The target is a Cupin type-2 domain-containing protein from Actinomycetes, and the binder is an antibody Fv, with H: marking its heavy chain and L: its light chain. Residues are numbered sequentially along each chain.

Target: MTETPRRVADSTDFARVPPASGSAWRLDSPARDLDANIIALTPGDTIDRHNGPALDVLIHVISGSGVLATDDEDIALSPGAIVWLPRRTPRAFTACEHGLSYLSVHQRKPGLSIGIAPPQ

Starting design: VH: QVQLVQSGAEVKKPGASVKVSCKASGYTKRILSTNWVRQAPGQGLEWIGWIFRIVDDTKYNEKFKGRVTMTRDTSISTAYMELSRLRSDDTAVYYCATTERYHPWLLLYWGQGTLVTVSS VL: DIQMTQSPSSLSASVGDRVTITCKASQNIDNRLAWFQQKPGKAPKALIYSASSLLSGVPSRFSGSGSGTDFTLTISSLQPEDFATYYCQQLRSDSITFGQGTKLEIK

Co-folded model of the target and the binder:
């Protein structure tokens, strides 16, 4: 393998209200064992309740604010928050009036598909 | 289940202010936001604004901006709406209504309403 | 803001009748629509969300349909307790808007 260490993104590029909801950035290293996305939600937009993947997910809030709803307790999202989501945990996101952007990271396993689209 | 109990009816003169309270009981941790909606006699429903439970975020209908303030006291599960510079056409029943975590814009639970009468 | 227009404004019907009420959105809201019932002197009560999903405890004679901009509430066999005013609410935008209401009266 000829992969070398490199800077792949700068989170400060995602510090403003996003122009559209969706995956704003994705890690695309060919020989990776992590999947990572920066997900953006415009003000008031939501990701409906869905079951999480069969993998644990780590989330880091970059900008904006919102609420992460779970079947247990809701979690306030603000810049700098780090949230661990155990595998298969149901979750929903609501972006507040200034929108929400967060980094999502999980293990990459062959043949496992995880929907990280904004409603996910 | 969430139950909402509002403060009692008020009679005010033009130019005064009114502050209506909305106390939640039951599964209050499932509340995402508290909305305020009014209904003038014989008229339809008019949204005033919302406040989130666990994040410091609000949104007001533009018609009421500058005259309305929404606050909350999470220690007693109570939301407040204050409307200033009252006019006779502010006479209405004022409802609080809450959304829950998985239906962020659905006004699912409603208080009994508070009649505010503005007369000279 | 998304404007919601209900039709008709009022409707007279008899117990046992089938009734339809329509709601039109000023823009596409997918299936993000709720229906409410309000009886005189009472707060509104949610009946249906996501255009067609009944809330718990709502009688099966209530049904909802539609998507995009055009939506319908149907009561398949009117009961005495169904005489009320009905409102739609869009669930697409965090700027909450309602239809103007449809008053359903006994003929």
């Amino acid at each position: 393998m000829t992969e070398t260490p490199r800077r792949v993104a700068d989170s400060t590029d995602f510090a403003r209200v996003p122009p559209a909801s969706g995956s704003a950035w994705r890690l695309d290293s060919p020989a990776r064992d992590l999947d990572a996305n920066i997900i953006a939600l415009t003000p008031g937009d939501t990701i409906d309740r869905h079951n999480g993947p069969a993998l644990d997910v780590l989330i880091h809030v970059i900008s904006g604010s919102g609420v992460l709803a779970t079947d247990d307790e809701d979690i306030a999202l603000s810049p700098g928050a780090i949230v661990w989501l155990p595998r298969r945990t149901p979750r929903a996101f609501t972006a507040c009036e200034h929108g929400l952007s967060y980094l999502s990271v999980h293990q990459r396993k062959p043949g496992l598909s995880i929907g990280i689209a904004p409603p996910q | 289940q969430v139950q909402l109990v509002q403060s009692g009816a008020e009679v005010k003169k033009p130019g005064a202010s009114v502050k209506v309270s909305c106390k939640a009981s039951g599964y209050t941790k499932r509340i995402l936001s508290t909305n305020w909606v009014r209904q003038a006699p014989g008229q339809g429903l008019e949204w005033i604004g919302w406040i989130f439970r666990i994040v410091d975020d609000t949104k007001y209908n533009e018609k009421f901006k500058g005259r309305v303030t929404m606050t909350r006291d999470t220690s007693i599960s109570t939301a407040y709406m204050e409307l200033s510079r009252l006019r006779s056409d502010d006479t209405a029943v004022y409802y609080c209504a809450t959304t829950e975590r998985y239906h962020p814009w659905l006004l699912l639970y409603w208080g009994q309403g508070t009649l505010v009468t503005v007369s000279s | 803001d998304i404007q919601m227009t209900q039709s008709p404004s009022s409707l007279s019907a008899s117990v046992g009748d089938r009734v339809t009420i329509t709601c039109k959105a000023s823009q596409n809201i997918d299936n993000r629509l709720a229906w409410f019932q309000q009886k005189p002197g009472k707060a509104p009560k949610a009946l249906i969300y996501s255009a067609s999903s009944l809330l718990s405890g709502v009688p099966s004679r209530f049904s909802g349909s539609g998507s995009g901009t055009d939506f319908t509430l149907t009561i398949s066999s009117l009961q005495p307790e169904d005489f009320a005013t009905y409102y739609c609410q869009q669930l697409r935008s965090d700027s909450i808007t309602f239809g103007q209401g449809t008053k359903l009266e006994i003929k």

All structures here are computed models, and whether a change helped or hurt binding is likewise a computer prediction that no experiment has checked.

The first mutant carried H:Y102T, in CDR-H3. It underperformed the starting design in silico, so the start remained the running best. Y102 had lain against target R49, A69 and A92, while its side chain hydrogen-bonded to D71 and to the backbone of T70 and D71. The model could not place T102 with any confidence. Threonine keeps a hydroxyl but has no ring, so the likely cost was the broad aromatic surface that had covered this patch.

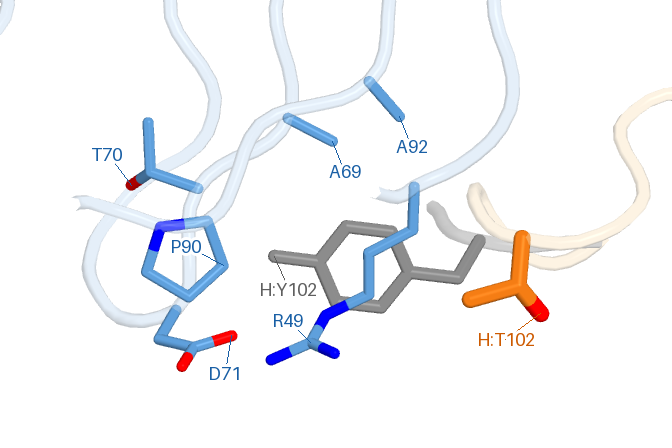
Close-up of H:Y102T, with target residues R49, A69, T70, D71, P90 and A92; the old side chain is gray, the new one orange and the target blue. Each close-up shows one of several predicted models, with close polar atoms joined by dashes; the discussion ignores those that don't recur across predictions.

The next mutant tried H:Y102L at the same position, and it underperformed the running best by a wide margin in silico. The same contacts with target R49, A69, A92, T70 and D71 were at stake, and again the new side chain had no trustworthy position. Leucine is greasy and fairly large, but it cannot hydrogen-bond. That probably suits a site where tyrosine had been serving a polar loop, T70 and D71, as well as the carbon-rich surface beside it, rather poorly.

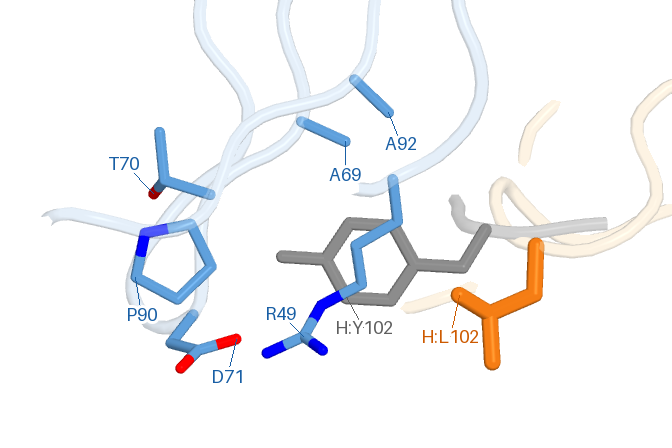
Close-up of H:Y102L, with target residues R49, A69, T70, D71, P90 and A92.

Two replacements came together in the following mutant: H:I31R in CDR-H1 and H:R53H in CDR-H2. The pair fell far short of the running best in silico, and the start was kept. I31 had only grazed target D74, whereas R53 formed a salt bridge with it. Neither new side chain could be placed reliably. Histidine is often uncharged near neutral pH, so a weaker attraction to D74 is one plausible reason, but the pair cannot show which replacement did the harm.

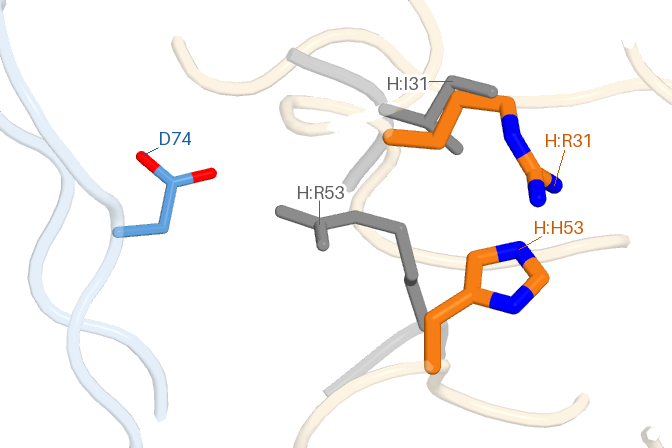
Close-up of H:I31R and H:R53H, with target residue D74.

H:W50L, in CDR-H2, was the next mutant. It outperformed the running best in silico and was carried forward. W50 had made only marginal contact with target E97, and L50 made no lasting contact with the target at all. Elsewhere, H:R101 lost a side-chain hydrogen bond to the backbone of D72. None of that explains a predicted gain; the contacts simply show that tryptophan was contributing little directly at this spot.

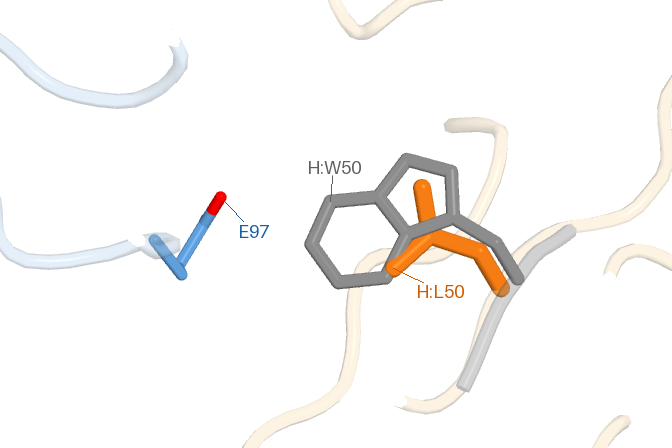
Close-up of H:W50L, with target residue E97.

On that new background came H:D57L, also in CDR-H2, and it underperformed heavily in silico. The W50L design stayed the running best. D57 had touched target C96 and hydrogen-bonded through its side chain to the backbone of E97. L57 kept the C96 contact but not the hydrogen bond, which leucine cannot make. H:P104 gained contact with T94 and L:R32 a hydrogen bond to T46, while H:V55 came away from C96. Losing the polar link to E97's backbone is the simplest likely reason.

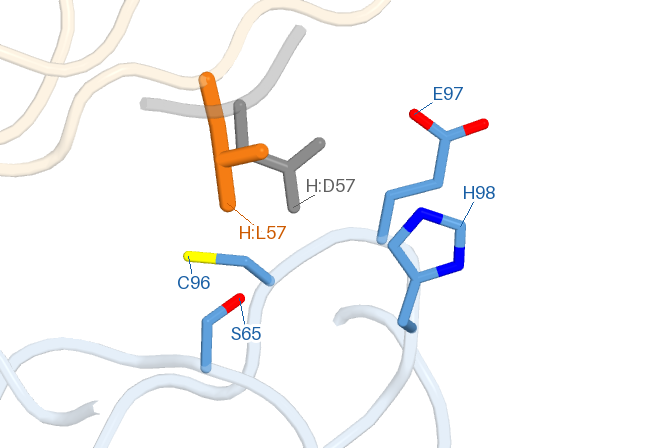
Close-up of H:D57L, with target residues S65, C96, E97 and H98.

The next mutant, H:I54R, changed a CDR-H2 residue that sat among target V67, D74, I75 and A76. It underperformed the running best in silico and was not kept. R54 still touched V67 and D74, and its side chain gained a hydrogen bond to D74's backbone, but contact with I75 and A76 was gone. A long, charged side chain is probably a poor match for a largely hydrophobic pocket, even with an acidic residue at its edge.

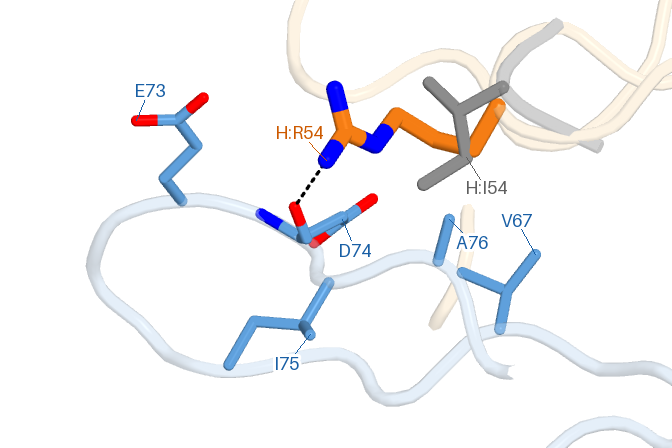
Close-up of H:I54R, with target residues V67, E73, D74, I75 and A76.

Then the light chain: L:R32K, in CDR-L1. This mutant performed on a par with the running best in silico, which was left unchanged. R32 had formed a salt bridge with target D48, and K32 formed the same one. Both side chains are long and positively charged, so a near-neutral result is what the chemistry would suggest.

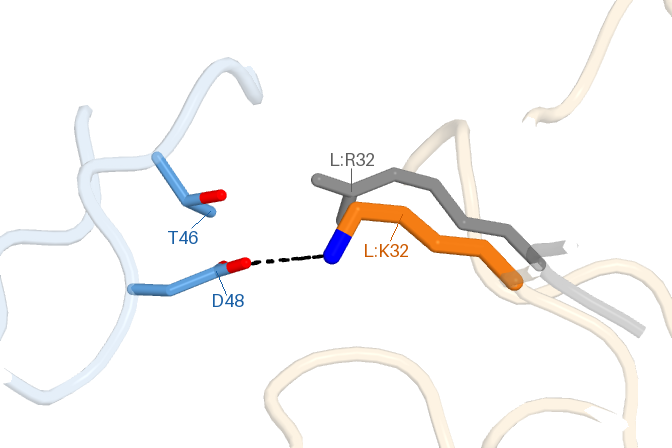
Close-up of L:R32K, with target residues T46 and D48.

L:R32P was the next mutant at that position, and it underperformed in silico, leaving the running best in place. P32 made no lasting contact with the target, so the salt bridge to D48 disappeared. L:D94 also lost its contact with G44. There were gains elsewhere: H:D57 hydrogen-bonded to S65, and the side chain of H:R101 to the backbone of D72. They did not make up the difference, probably because proline has no charge to offer D48.

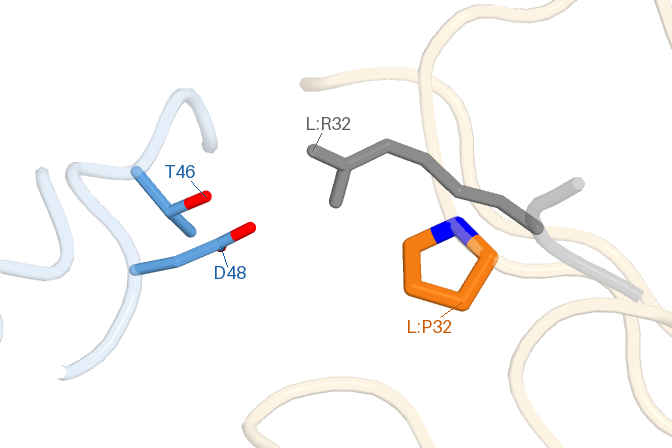
Close-up of L:R32P, with target residues T46 and D48.

The following mutant combined H:D57W in CDR-H2 with H:P104R in CDR-H3. It underperformed by a large margin in silico, and the running best was retained. W57 lay against target C96 and E97 but lost D57's hydrogen bond to E97's backbone. P104 had rested on T46; R104 still did, adding a hydrogen bond there and a salt bridge with D48. H:F52 also gained V67 and T94, and H:V55 gained V67. More contacts did not mean a better prediction. The lost D57 hydrogen bond may matter, as D57L lost it too, but the two replacements were never separated.

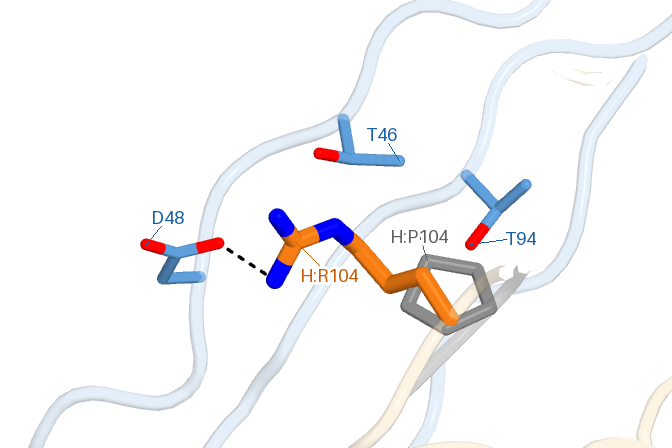
Close-up of H:P104R, with target residues T46, D48 and T94.

Another double mutant paired H:F52L in CDR-H2 with H:Y102R in CDR-H3, and it too lagged far behind the running best in silico. F52 had touched target C96, while Y102 held its usual set of R49, A69, A92, T70 and D71. The model was unsure where either new side chain went. Each replacement removes an aromatic ring, which may be the common problem, though this mutant alone cannot divide the blame.

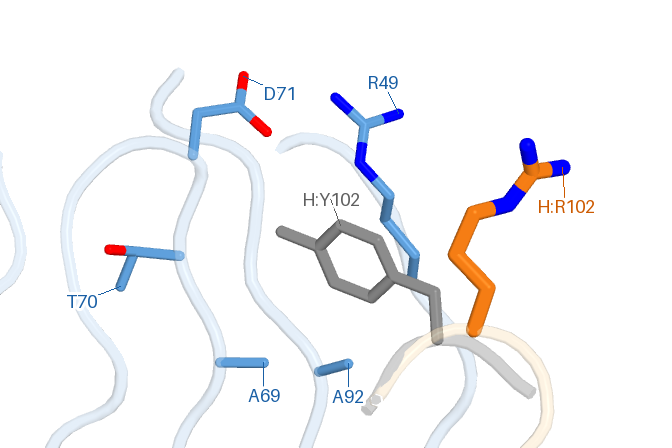
Close-up of H:Y102R, with target residues R49, A69, T70, D71 and A92.

H:F52L was then made by itself. This mutant also underperformed strongly in silico, so the running best still stood. With Y102 intact, the replacement at 52 was enough to cause a large predicted loss. F52's contact with target C96 gave way to a leucine without a dependable position. Leucine is hydrophobic too, so the missing aromatic ring is the likelier explanation.

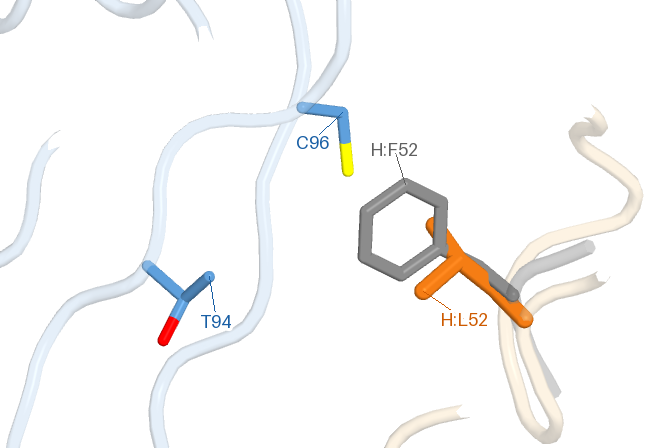
Close-up of H:F52L, with target residues T94 and C96.

Next was H:I54V, a mutant with a much gentler change than arginine at that CDR-H2 position. Even so, it underperformed the running best in silico and was dropped. V54 kept target V67 and A76 but lost D74 and I75. Around it, H:V55 left C96, and H:D57 exchanged its hydrogen bond to E97's backbone for one to S65. Valine is slightly smaller than isoleucine, so it probably fills this pocket less completely.

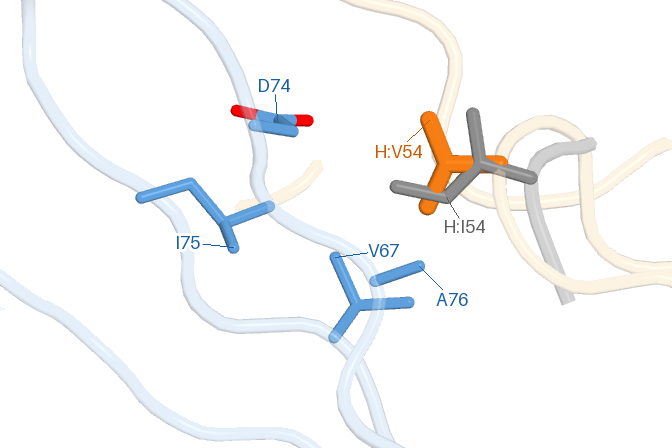
Close-up of H:I54V, with target residues V67, D74, I75 and A76.

The mutant after that, H:F52G, underperformed by a wide margin in silico, and the running best did not change. Glycine has no side chain beyond a hydrogen, so F52's contact with target C96 had nothing to replace it, and the model was not confident of the residue's placement. The loss of both bulk and aromatic surface is the probable reason.

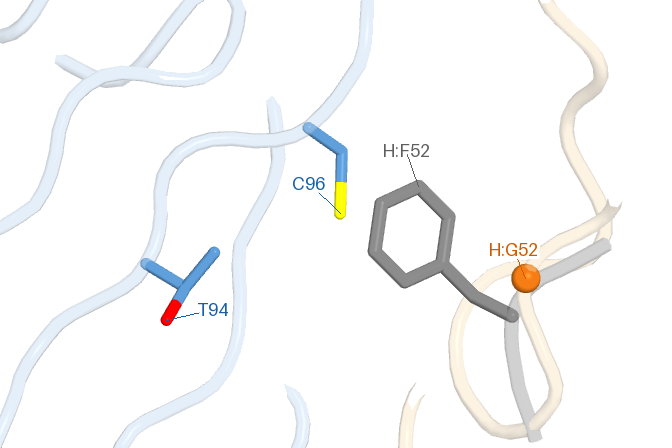
Close-up of H:F52G, with target residues T94 and C96.

H:L32Q in CDR-H1 and H:T58K in CDR-H2 arrived together in the next mutant. The pair outperformed the running best in silico and became the new one. L32 had touched target V67 and T94; Q32 kept only V67. Position 58 stayed at the fringe of E97 before and after. H:D57 gained a hydrogen bond to S65. H:R101 gave up its salt bridge with D74 and its contacts with D74 and A69, and its side chain now hydrogen-bonded to the backbone of D71 and D72. A lysine near acidic E97 could help through charge, but which replacement mattered is unknown.

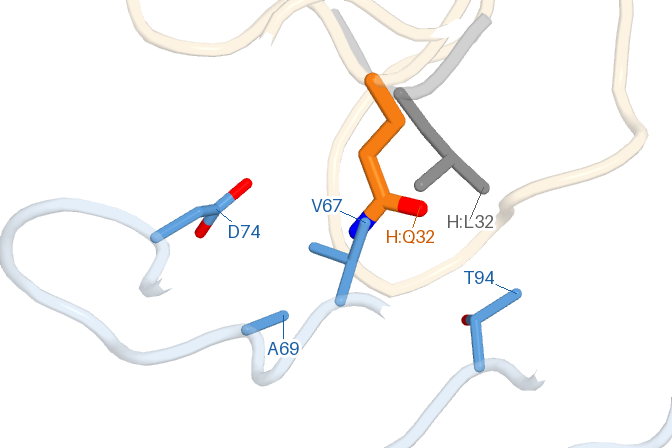
Close-up of H:L32Q, with target residues V67, A69, D74 and T94.

L:R32K came back on this new background. This time the mutant outperformed the running best in silico and was carried forward. The salt bridge with target D48 was again present both before and after, so the contacts do not explain why the replacement was neutral earlier and favorable here. The surrounding changes may have altered its effect, but that is only a guess.

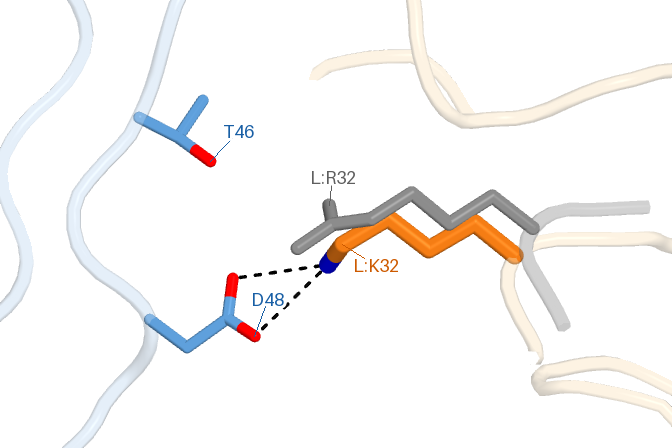
Close-up of L:R32K, with target residues T46 and D48.

The last mutant was H:F52I, which underperformed in silico and left the running best as it was. I52 held on to target C96, and H:R53 gained a salt bridge with D74, yet neither rescued the prediction. Isoleucine is hydrophobic but not aromatic, which again points to the ring, although this loss was smaller than those seen with leucine or glycine.

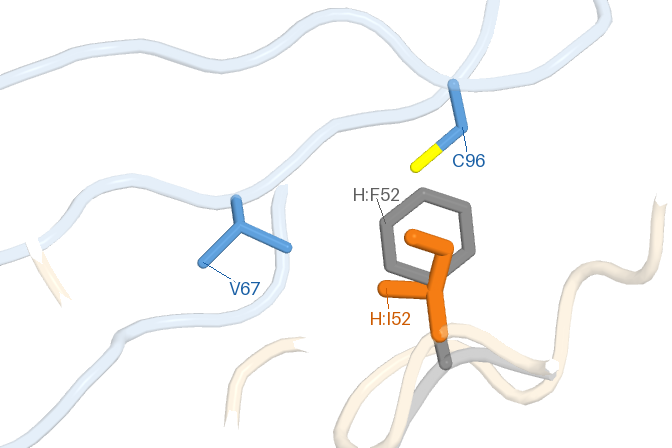
Close-up of H:F52I, with target residues V67 and C96.

The overall best is therefore the design carrying H:W50L, H:L32Q, H:T58K and L:R32K, which far outperformed the start in silico.

Final design: VH: QVQLVQSGAEVKKPGASVKVSCKASGYTKRIQSTNWVRQAPGQGLEWIGLIFRIVDDKKYNEKFKGRVTMTRDTSISTAYMELSRLRSDDTAVYYCATTERYHPWLLLYWGQGTLVTVSS VL: DIQMTQSPSSLSASVGDRVTITCKASQNIDNKLAWFQQKPGKAPKALIYSASSLLSGVPSRFSGSGSGTDFTLTISSLQPEDFATYYCQQLRSDSITFGQGTKLEIK

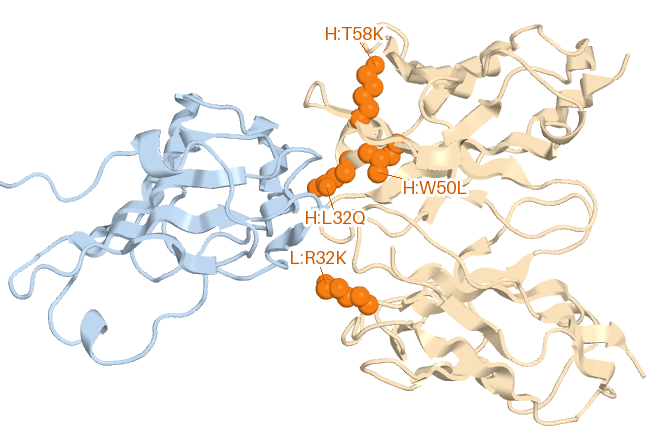
The whole final complex, with the target pale blue, the binder pale orange and the side chains that differ from the start shown as orange spheres.

For this target, the predictions favor keeping four heavy-chain residues. Position 102 wants tyrosine, both aromatic and able to hydrogen-bond, against R49, A69, A92 and the T70–D71 loop; threonine and leucine each lost out, as did arginine alongside F52L. Position 52 wants phenylalanine near C96, since leucine, isoleucine and glycine all fell short. Position 54 wants isoleucine among V67, D74, I75 and A76, where valine was too small and arginine too polar. Position 57 favors aspartate, which can reach E97's backbone; leucine failed there, and tryptophan failed in a pair.

On the light chain, position 32 wants a positive charge facing D48. Lysine matched or beat arginine depending on the background, and proline is best avoided. H:W50 proved replaceable by leucine, while Q32 and K58 in the heavy chain are supported only as a pair. Above all, don't trade these specific fits for a longer list of contacts: several mutants gained new ones and were still predicted to bind less well.